How does a small protein grip a surface where oily and charged side chains lie side by side? Covering the oily ones is favorable, but covering a charge costs energy unless something replaces the water it loses. That is the problem posed by a largely helical site on the late competence development protein ComFB from Eubacteriales.

Here is the target, which may be one domain of the protein: MLENHTEHLIREVLSENKQMYPSCNWAKWEDDVIQTVLNKMPPKYFLSTSDDAERLAYKYDKRLRMDALIKITEAVSEICVEE

And here is our starting minibinder, 79 residues long: SLVRRIERELRRLVRTRSGRRTLRRLRRRWRRRGRRDGDPAMRALDLLERTGSPPAARVLALAIAQDDEALRDFLEVAQ

In silico complex, binder last:
């Protein structure tokens, strides 16, 4: 399956940090938040020849995960404004 | 923890005029070090200044805590 690993990263970072945003109605807004962040980060696809070390290096890249978290926080501030 | 201490100080700073002035000094210092608008700490600082929100303070605290230069600069301006 052709997968955008940036989407996996964003979903992981969000799931680990949802408690930071107690006022956001995630049932309503989660997809919009994720898609907004996806539009602001480059996609990542691995070649079939990519090894596990390359995949793990991407997954656990601290700067990349912090960038995702900041963009999630920005998106929440813009989107999760409904009463 | 270090992150919680930084977060608490950031929340205090954003609430007052002199605290926001301290945050602007921090921004200027980071710009002089060549940090660009895409830098995680710079983006988080901008978010905190614009929103004043608890999540923005938390994210900036996380960014500072994992970046030795940013931490040193924060400690110097916050004193």
């Amino acid at each position: 399956m052709l997968e955008n690993h940036t989407e996996h990263l964003i979903r992981e970072v969000l799931s680990e940090n949802k408690q930071m945003y107690p006022s956001c109605n995630w049932a309503k807004w989660e997809d919009d938040v994720i898609q907004t962040v996806l539009n602001k980060m480059p996609p990542k696809y691995f070649l079939s020849t990519s090894d596990d070390a390359e995949r793990l290096a991407y997954k656990y890249d601290k700067r990349l995960r912090m960038d995702a978290l900041i963009k999630i926080t920005e998106a929440v501030s813009e989107i999760c404004v409904e009463e | 923890s270090l992150v919680r201490r930084i977060e608490r100080e950031l929340r205090r700073l954003v609430r007052t005029r002199s605290g926001r002035r301290t945050l602007r000094r921090l921004r200027r210092r980071w710009r002089r070090r060549g940090r660009r608008d895409g830098d995680p700490a710079m983006r988080a600082l901008d978010l905190l200044e614009r929103t004043g929100s608890p999540p923005a303070a938390r994210v900036l605290a996380l960014a500072i805590a994992q970046d030795d230069e940013a931490l040193r600069d924060f400690l110097e301006v916050a004193q």

Every structure and every change in binding that follows is a computer prediction, with nothing measured. Each candidate is compared with the template, meaning the best design so far.

At the outset, the binder's third helix sets Pro40, Arg43 and Leu47 along the target's Met66, Ile70, Thr73 and Glu74. From its fourth helix, Val59 meets the target's Leu69, Ile70 and Thr73, while Pro55 and Arg58 reach the target's Tyr21 and Met20.

We begin with Asp39→Glu + Ala44→Gly + Leu47→Val, and the modelled interface improves. Asp39 only grazed the target's Arg63, whereas the longer glutamate forms a salt bridge with it. Position 44 stays at the edge of the target's Ile70, and Val47 keeps contact with the target's Glu74 while giving up Thr73. Elsewhere, the binder's Leu62 meets the target's Met66, and binder Arg50 pairs with Glu74, although binder Asp46 also comes near that acid. We cannot divide the credit here, and all three substitutions enter the template.

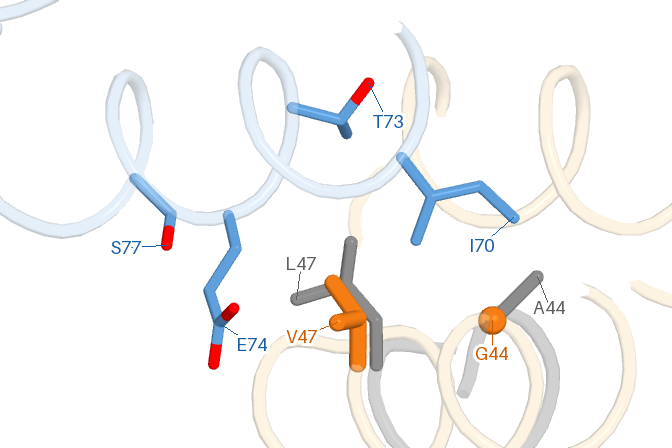
Leu47→Val and Ala44→Gly near the target's Ile70, Thr73, Glu74 and Ser77, with old side chains gray, new ones orange and target residues blue. Here and below, any dashes link polar atoms that lie close in one sampled model; the text counts only contacts that most of the models share.

With Arg72→Glu, the modelled interface holds steady. This position is in the binder's fifth helix, and neither residue makes a lasting contact with the target, which probably explains why even a charge reversal passes unnoticed. The template keeps its arginine.

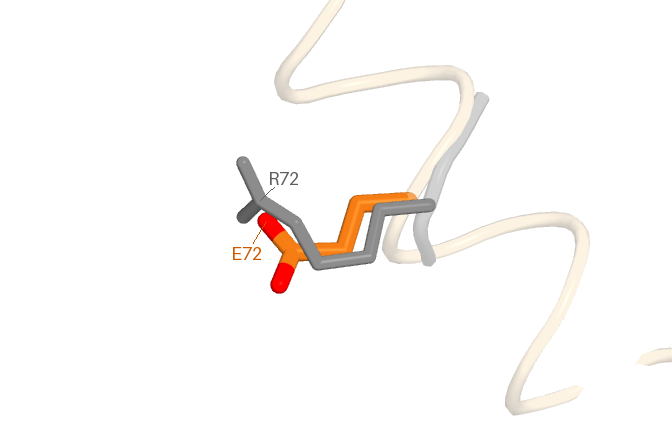
Arg72→Glu, with no target residue near enough to draw.

Glu76→Asp leaves the modelled interface essentially unchanged. The acid, also in the fifth helix, becomes one carbon shorter and has no steady partner on the target at either length. Glu76 stays.

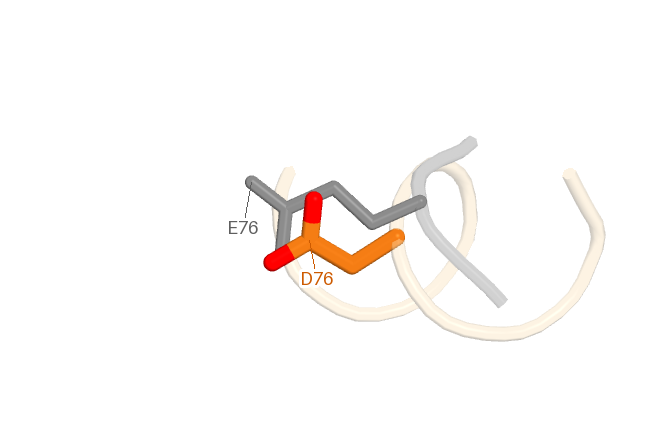
Glu76→Asp, with no target residue within drawing range.

Next comes Glu39→Pro + Val59→Tyr + Leu62→Ala, and the modelled interface deteriorates sharply. No reliable bound arrangement emerges, so we can only reason from the old contacts. Proline cannot make Glu39's salt bridge to the target's Arg63, and alanine offers the target's Met66 less than leucine did. Tyrosine brings a large ring to where valine fitted among the target's Met20, Leu69, Ile70 and Thr73. Any of these could be responsible.

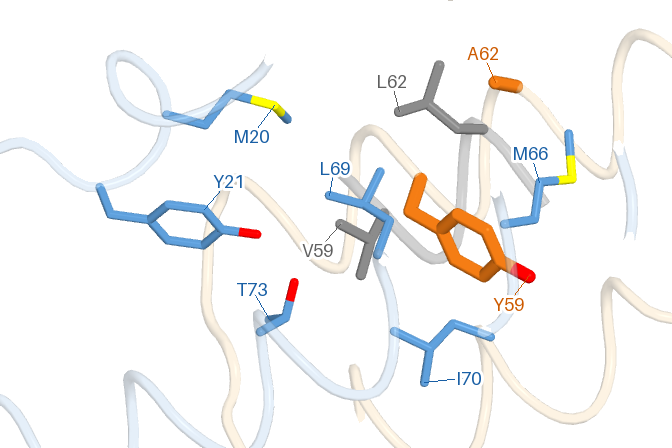
Val59→Tyr and Leu62→Ala with the target's Met20, Tyr21, Met66, Leu69, Ile70 and Thr73.

When we try Gly44→Ala, the modelled interface deteriorates. The restored methyl group in the third helix makes fuller contact with the target's Ile70, yet the binder's Leu62 and Ala63 both lose the target's Met66. Alanine normally suits a helix better than glycine, but here the absence of a side chain may let the binder settle closer. A contact gained locally can cost others farther away, and we keep Gly44.

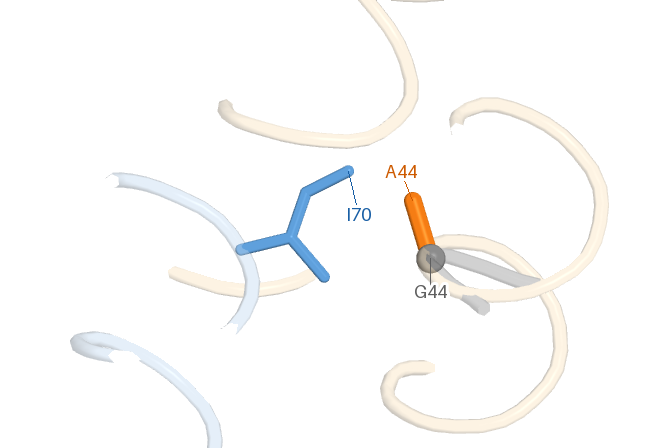
Gly44→Ala beside the target's Ile70.

Leu62→Pro makes the modelled interface deteriorate severely. Both residues touch the target's Met66, so the likelier cause lies in the backbone. Proline has no amide hydrogen to donate, and this far into the fourth helix it may distort the segment that presents several contact residues.

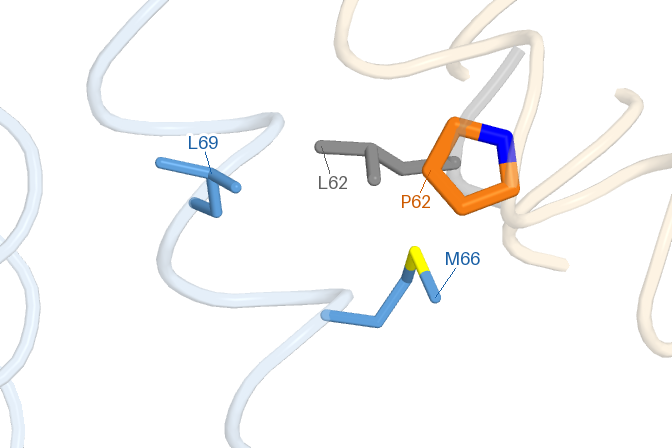
Leu62→Pro next to the target's Met66 and Leu69.

Now take Thr51→Ser: the modelled interface deteriorates by a wide margin. This third-helix position just brushes the target's Ser77 both before and after, and only a methyl group is removed. The contacts do not explain so large an effect. Threonine remains.

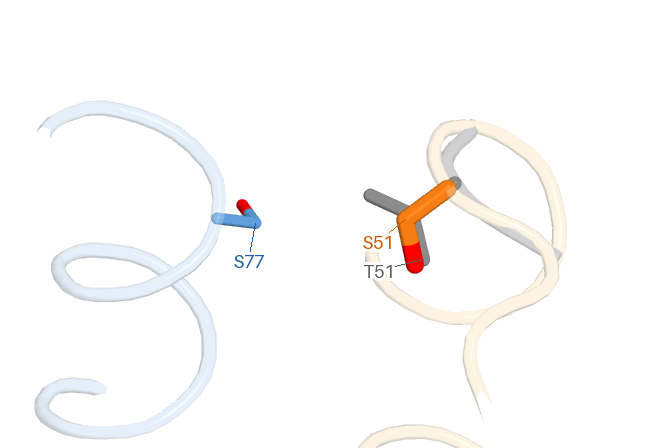
Thr51→Ser opposite the target's Ser77.

Under Glu39→Trp + Gly44→Ala + Arg58→Glu, the modelled interface deteriorates. Tryptophan gives up the salt bridge to the target's Arg63 and finds no steady replacement. Glu58 lies against the target's Met20, as arginine did. Ala44 again presses on the target's Ile70, and again the target's Met66 loses partners, this time the binder's Pro40 and Leu62. Since Gly44→Ala is unfavorable alone, we cannot assume that the other two substitutions do harm.

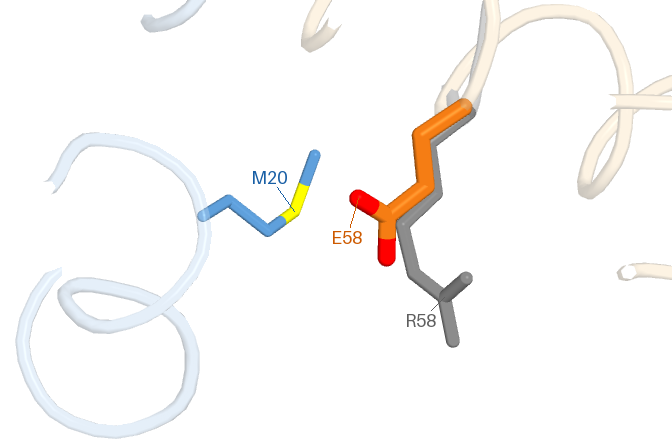
Arg58→Glu alongside the target's Met20.

For Val59→Asn, the modelled interface deteriorates greatly, and the binder can no longer be placed with confidence. Valine sat in the fourth helix against the target's Met20, Leu69, Ile70 and Thr73. Asparagine lacks its branching next to the backbone and brings an amide with several hydrogen-bonding needs, which these mostly oily neighbors probably cannot meet.

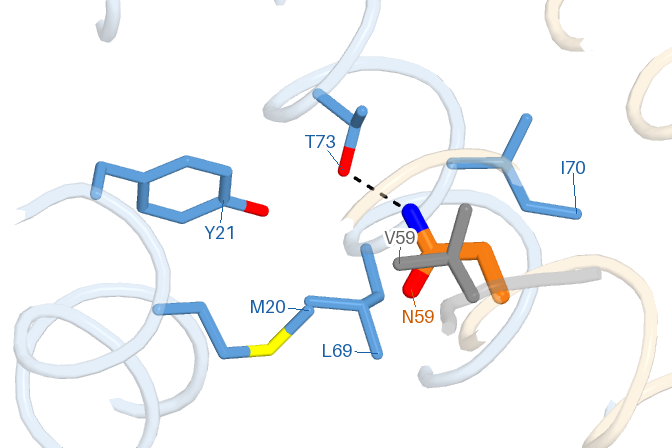
Val59→Asn among the target's Met20, Tyr21, Leu69, Ile70 and Thr73.

The combination Pro55→Leu + Arg58→Lys + Ala63→Gly causes the modelled interface to deteriorate drastically. These fourth-helix residues had rested on the target's Tyr21, Met20 and Met66, respectively, and now there is no dependable complex to inspect. Proline often stacks well on an aromatic ring, and glycine both removes a methyl group and loosens a helix, but we cannot single out a cause. The template stands.

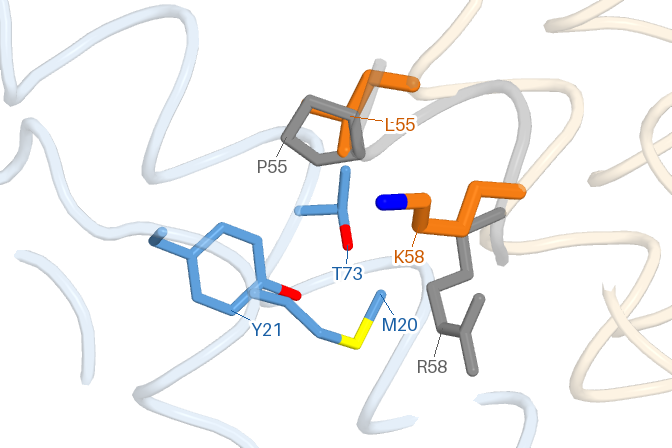
Pro55→Leu and Arg58→Lys near the target's Met20, Tyr21 and Thr73.

We turn to Pro40→Leu, and the modelled interface improves. From the third helix, proline reached only the target's Met66. Leucine spans the target's Arg63, Met66, Asp67 and Ile70, and that wider coverage is the likely benefit. Notice that even charged residues have carbon stems for a leucine to lean on.

The neighbors adjust as well. The binder's Arg43 gives up its close contacts with the target's Ile70 and Lys71 and moves its salt bridge from Glu74 to Asp67, while binder Thr51 settles against the target's Ser77. Leu40 joins the template.

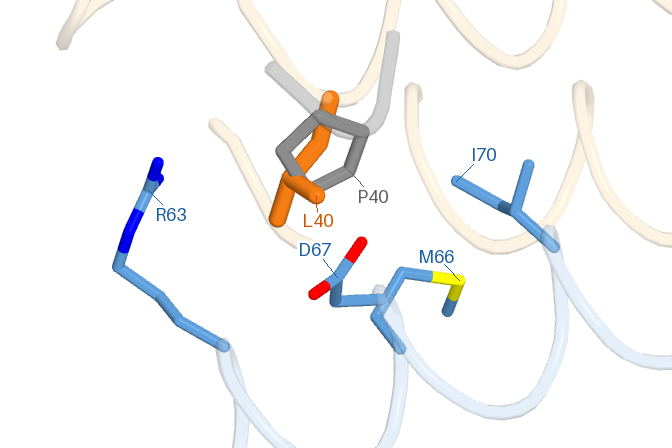
Pro40→Leu with the target's Arg63, Met66, Asp67 and Ile70.

With Val59→Thr, the modelled interface improves. Threonine has nearly the shape of valine, with a hydroxyl in place of one methyl. It keeps the contacts with the target's Leu69, Ile70 and Thr73 and adds a hydrogen bond to Thr73, although it lets go of Met20, and the binder's Thr51 eases away from the target's Ser77. Set beside asparagine, this suggests that polarity is welcome here when the branched shape survives and the polar group has a partner. We carry Thr59 forward.

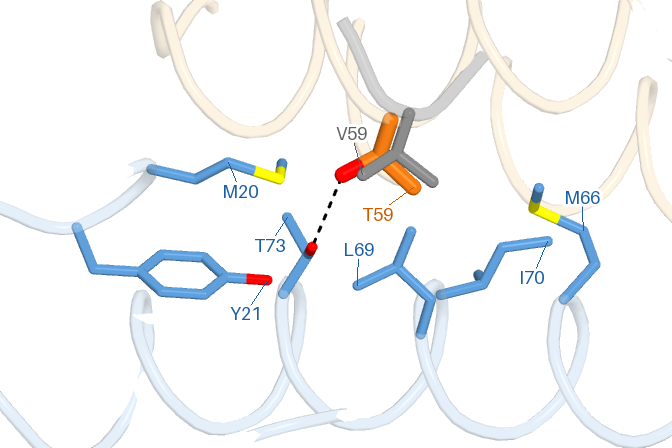
Val59→Thr amid the target's Met20, Tyr21, Met66, Leu69, Ile70 and Thr73.

After Arg36→Leu, the modelled interface is about where it was. This binder loop arginine lay near the like charge of the target's Arg63, and leucine has no steady target contact. Perhaps water and a mobile loop already soften the repulsion, leaving little to gain. Arg36 is retained.

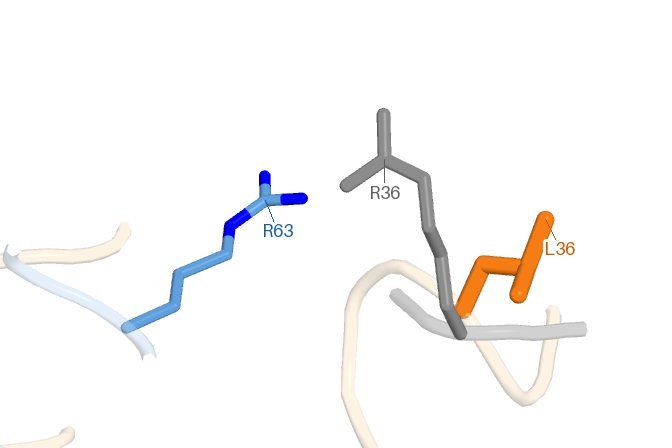
Arg36→Leu near the target's Arg63.

Then we have Ala56→Asn, where the modelled interface deteriorates steeply. Alanine, early in the fourth helix, only skimmed the target's Thr73, and with asparagine no convincing placement is found. A faint contact need not mean spare room: the larger, polar side chain may crowd the target or unsettle its own helix.

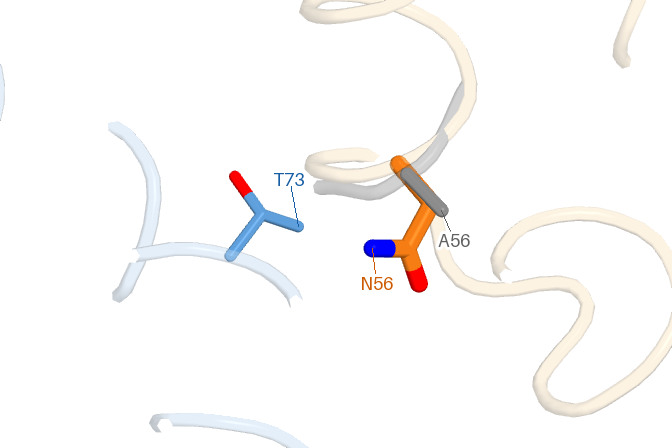
Ala56→Asn facing the target's Thr73.

On making Arg50→Tyr, we see the modelled interface deteriorate dramatically. From the third helix, arginine lay along the target's Glu74 and formed a salt bridge with it. Tyrosine touches the target's Ile70 instead, with the whole binder docked differently. That suggests the charge pair helps fix the binder's position, and the template keeps it.

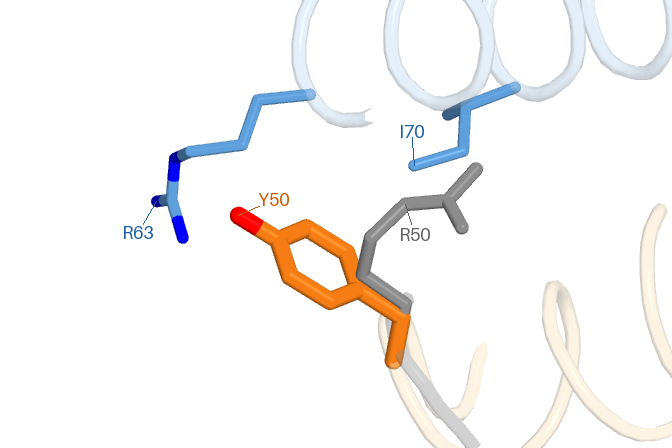
Arg50→Tyr, with the old binder laid onto the new pose and the target's Arg63 and Ile70 drawn.

Given Arg36→Ser + Arg43→Trp + Ala56→Tyr, the modelled interface deteriorates heavily, leaving no trustworthy docking. Serine removes the loop charge near the target's Arg63, tryptophan forfeits the salt bridge to the target's Asp67, and tyrosine puts a ring where alanine scarcely met the target's Thr73. Crowding at position 56 would fit the asparagine result, but these three effects cannot be separated.

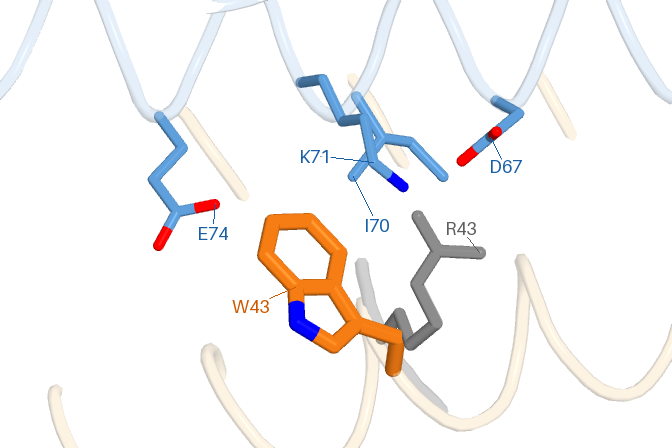
Arg43→Trp by the target's Asp67, Ile70, Lys71 and Glu74.

Arg43→Asp produces no appreciable change in the modelled interface. Arginine paired with the target's Asp67 but sat near the like charge of Lys71. Aspartate faces a like charge at Asp67 instead and touches the target's Ile70, while the binder's Thr51 regains the target's Ser77. Gains and losses may cancel, and this salt bridge appears dispensable. The template keeps Arg43.

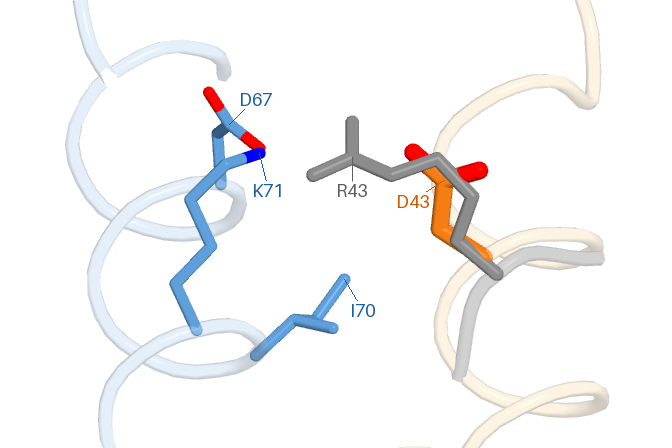
Arg43→Asp near the target's Asp67, Ile70 and Lys71.

Our best design therefore carries Asp39→Glu + Pro40→Leu + Ala44→Gly + Leu47→Val + Val59→Thr. Its modelled interface is greatly improved over the start and is predicted with confidence.

Its sequence is: SLVRRIERELRRLVRTRSGRRTLRRLRRRWRRRGRRDGELAMRGLDVLERTGSPPAARTLALAIAQDDEALRDFLEVAQ

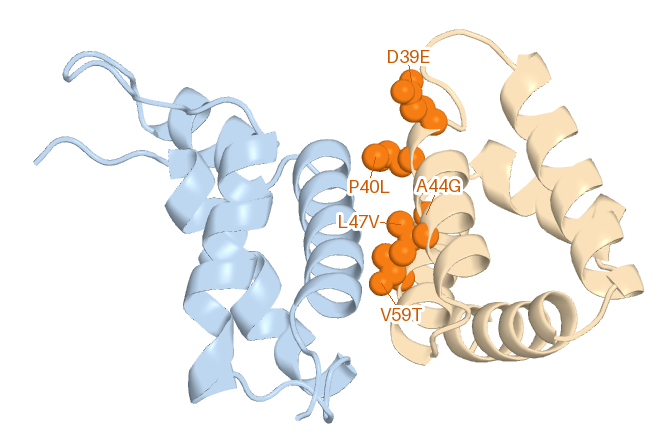
The final complex, with the target pale blue, the binder pale orange and side chains that differ from the start as orange spheres.

So what does this target want? The predictions favor close coverage of its Met66, Leu69 and Ile70, with well-placed polar partners alongside. On the binder, that means an aliphatic leucine at 40, spreading across the target's Arg63, Met66, Asp67 and Ile70, and a small branched threonine at 59, hydrogen-bonded to the target's Thr73. It also means an arginine at 50 to pair with the target's Glu74. The binder's Val47, Pro55 and Arg58 meet the target's Glu74, Tyr21 and Met20, and binder Ala63 and Gln66 help cover the target's Met66, though none of these is tested alone.

The predictions also favor keeping glycine at binder position 44, alanine at 56 and, for reasons that remain unclear, threonine at 51. They argue against proline at 62, asparagine at 56 or 59, and tyrosine at 50. Single changes at 36, 43, 72 and 76 make little predicted difference, so the effort belongs where the binder's third and fourth helices fit most closely against the target.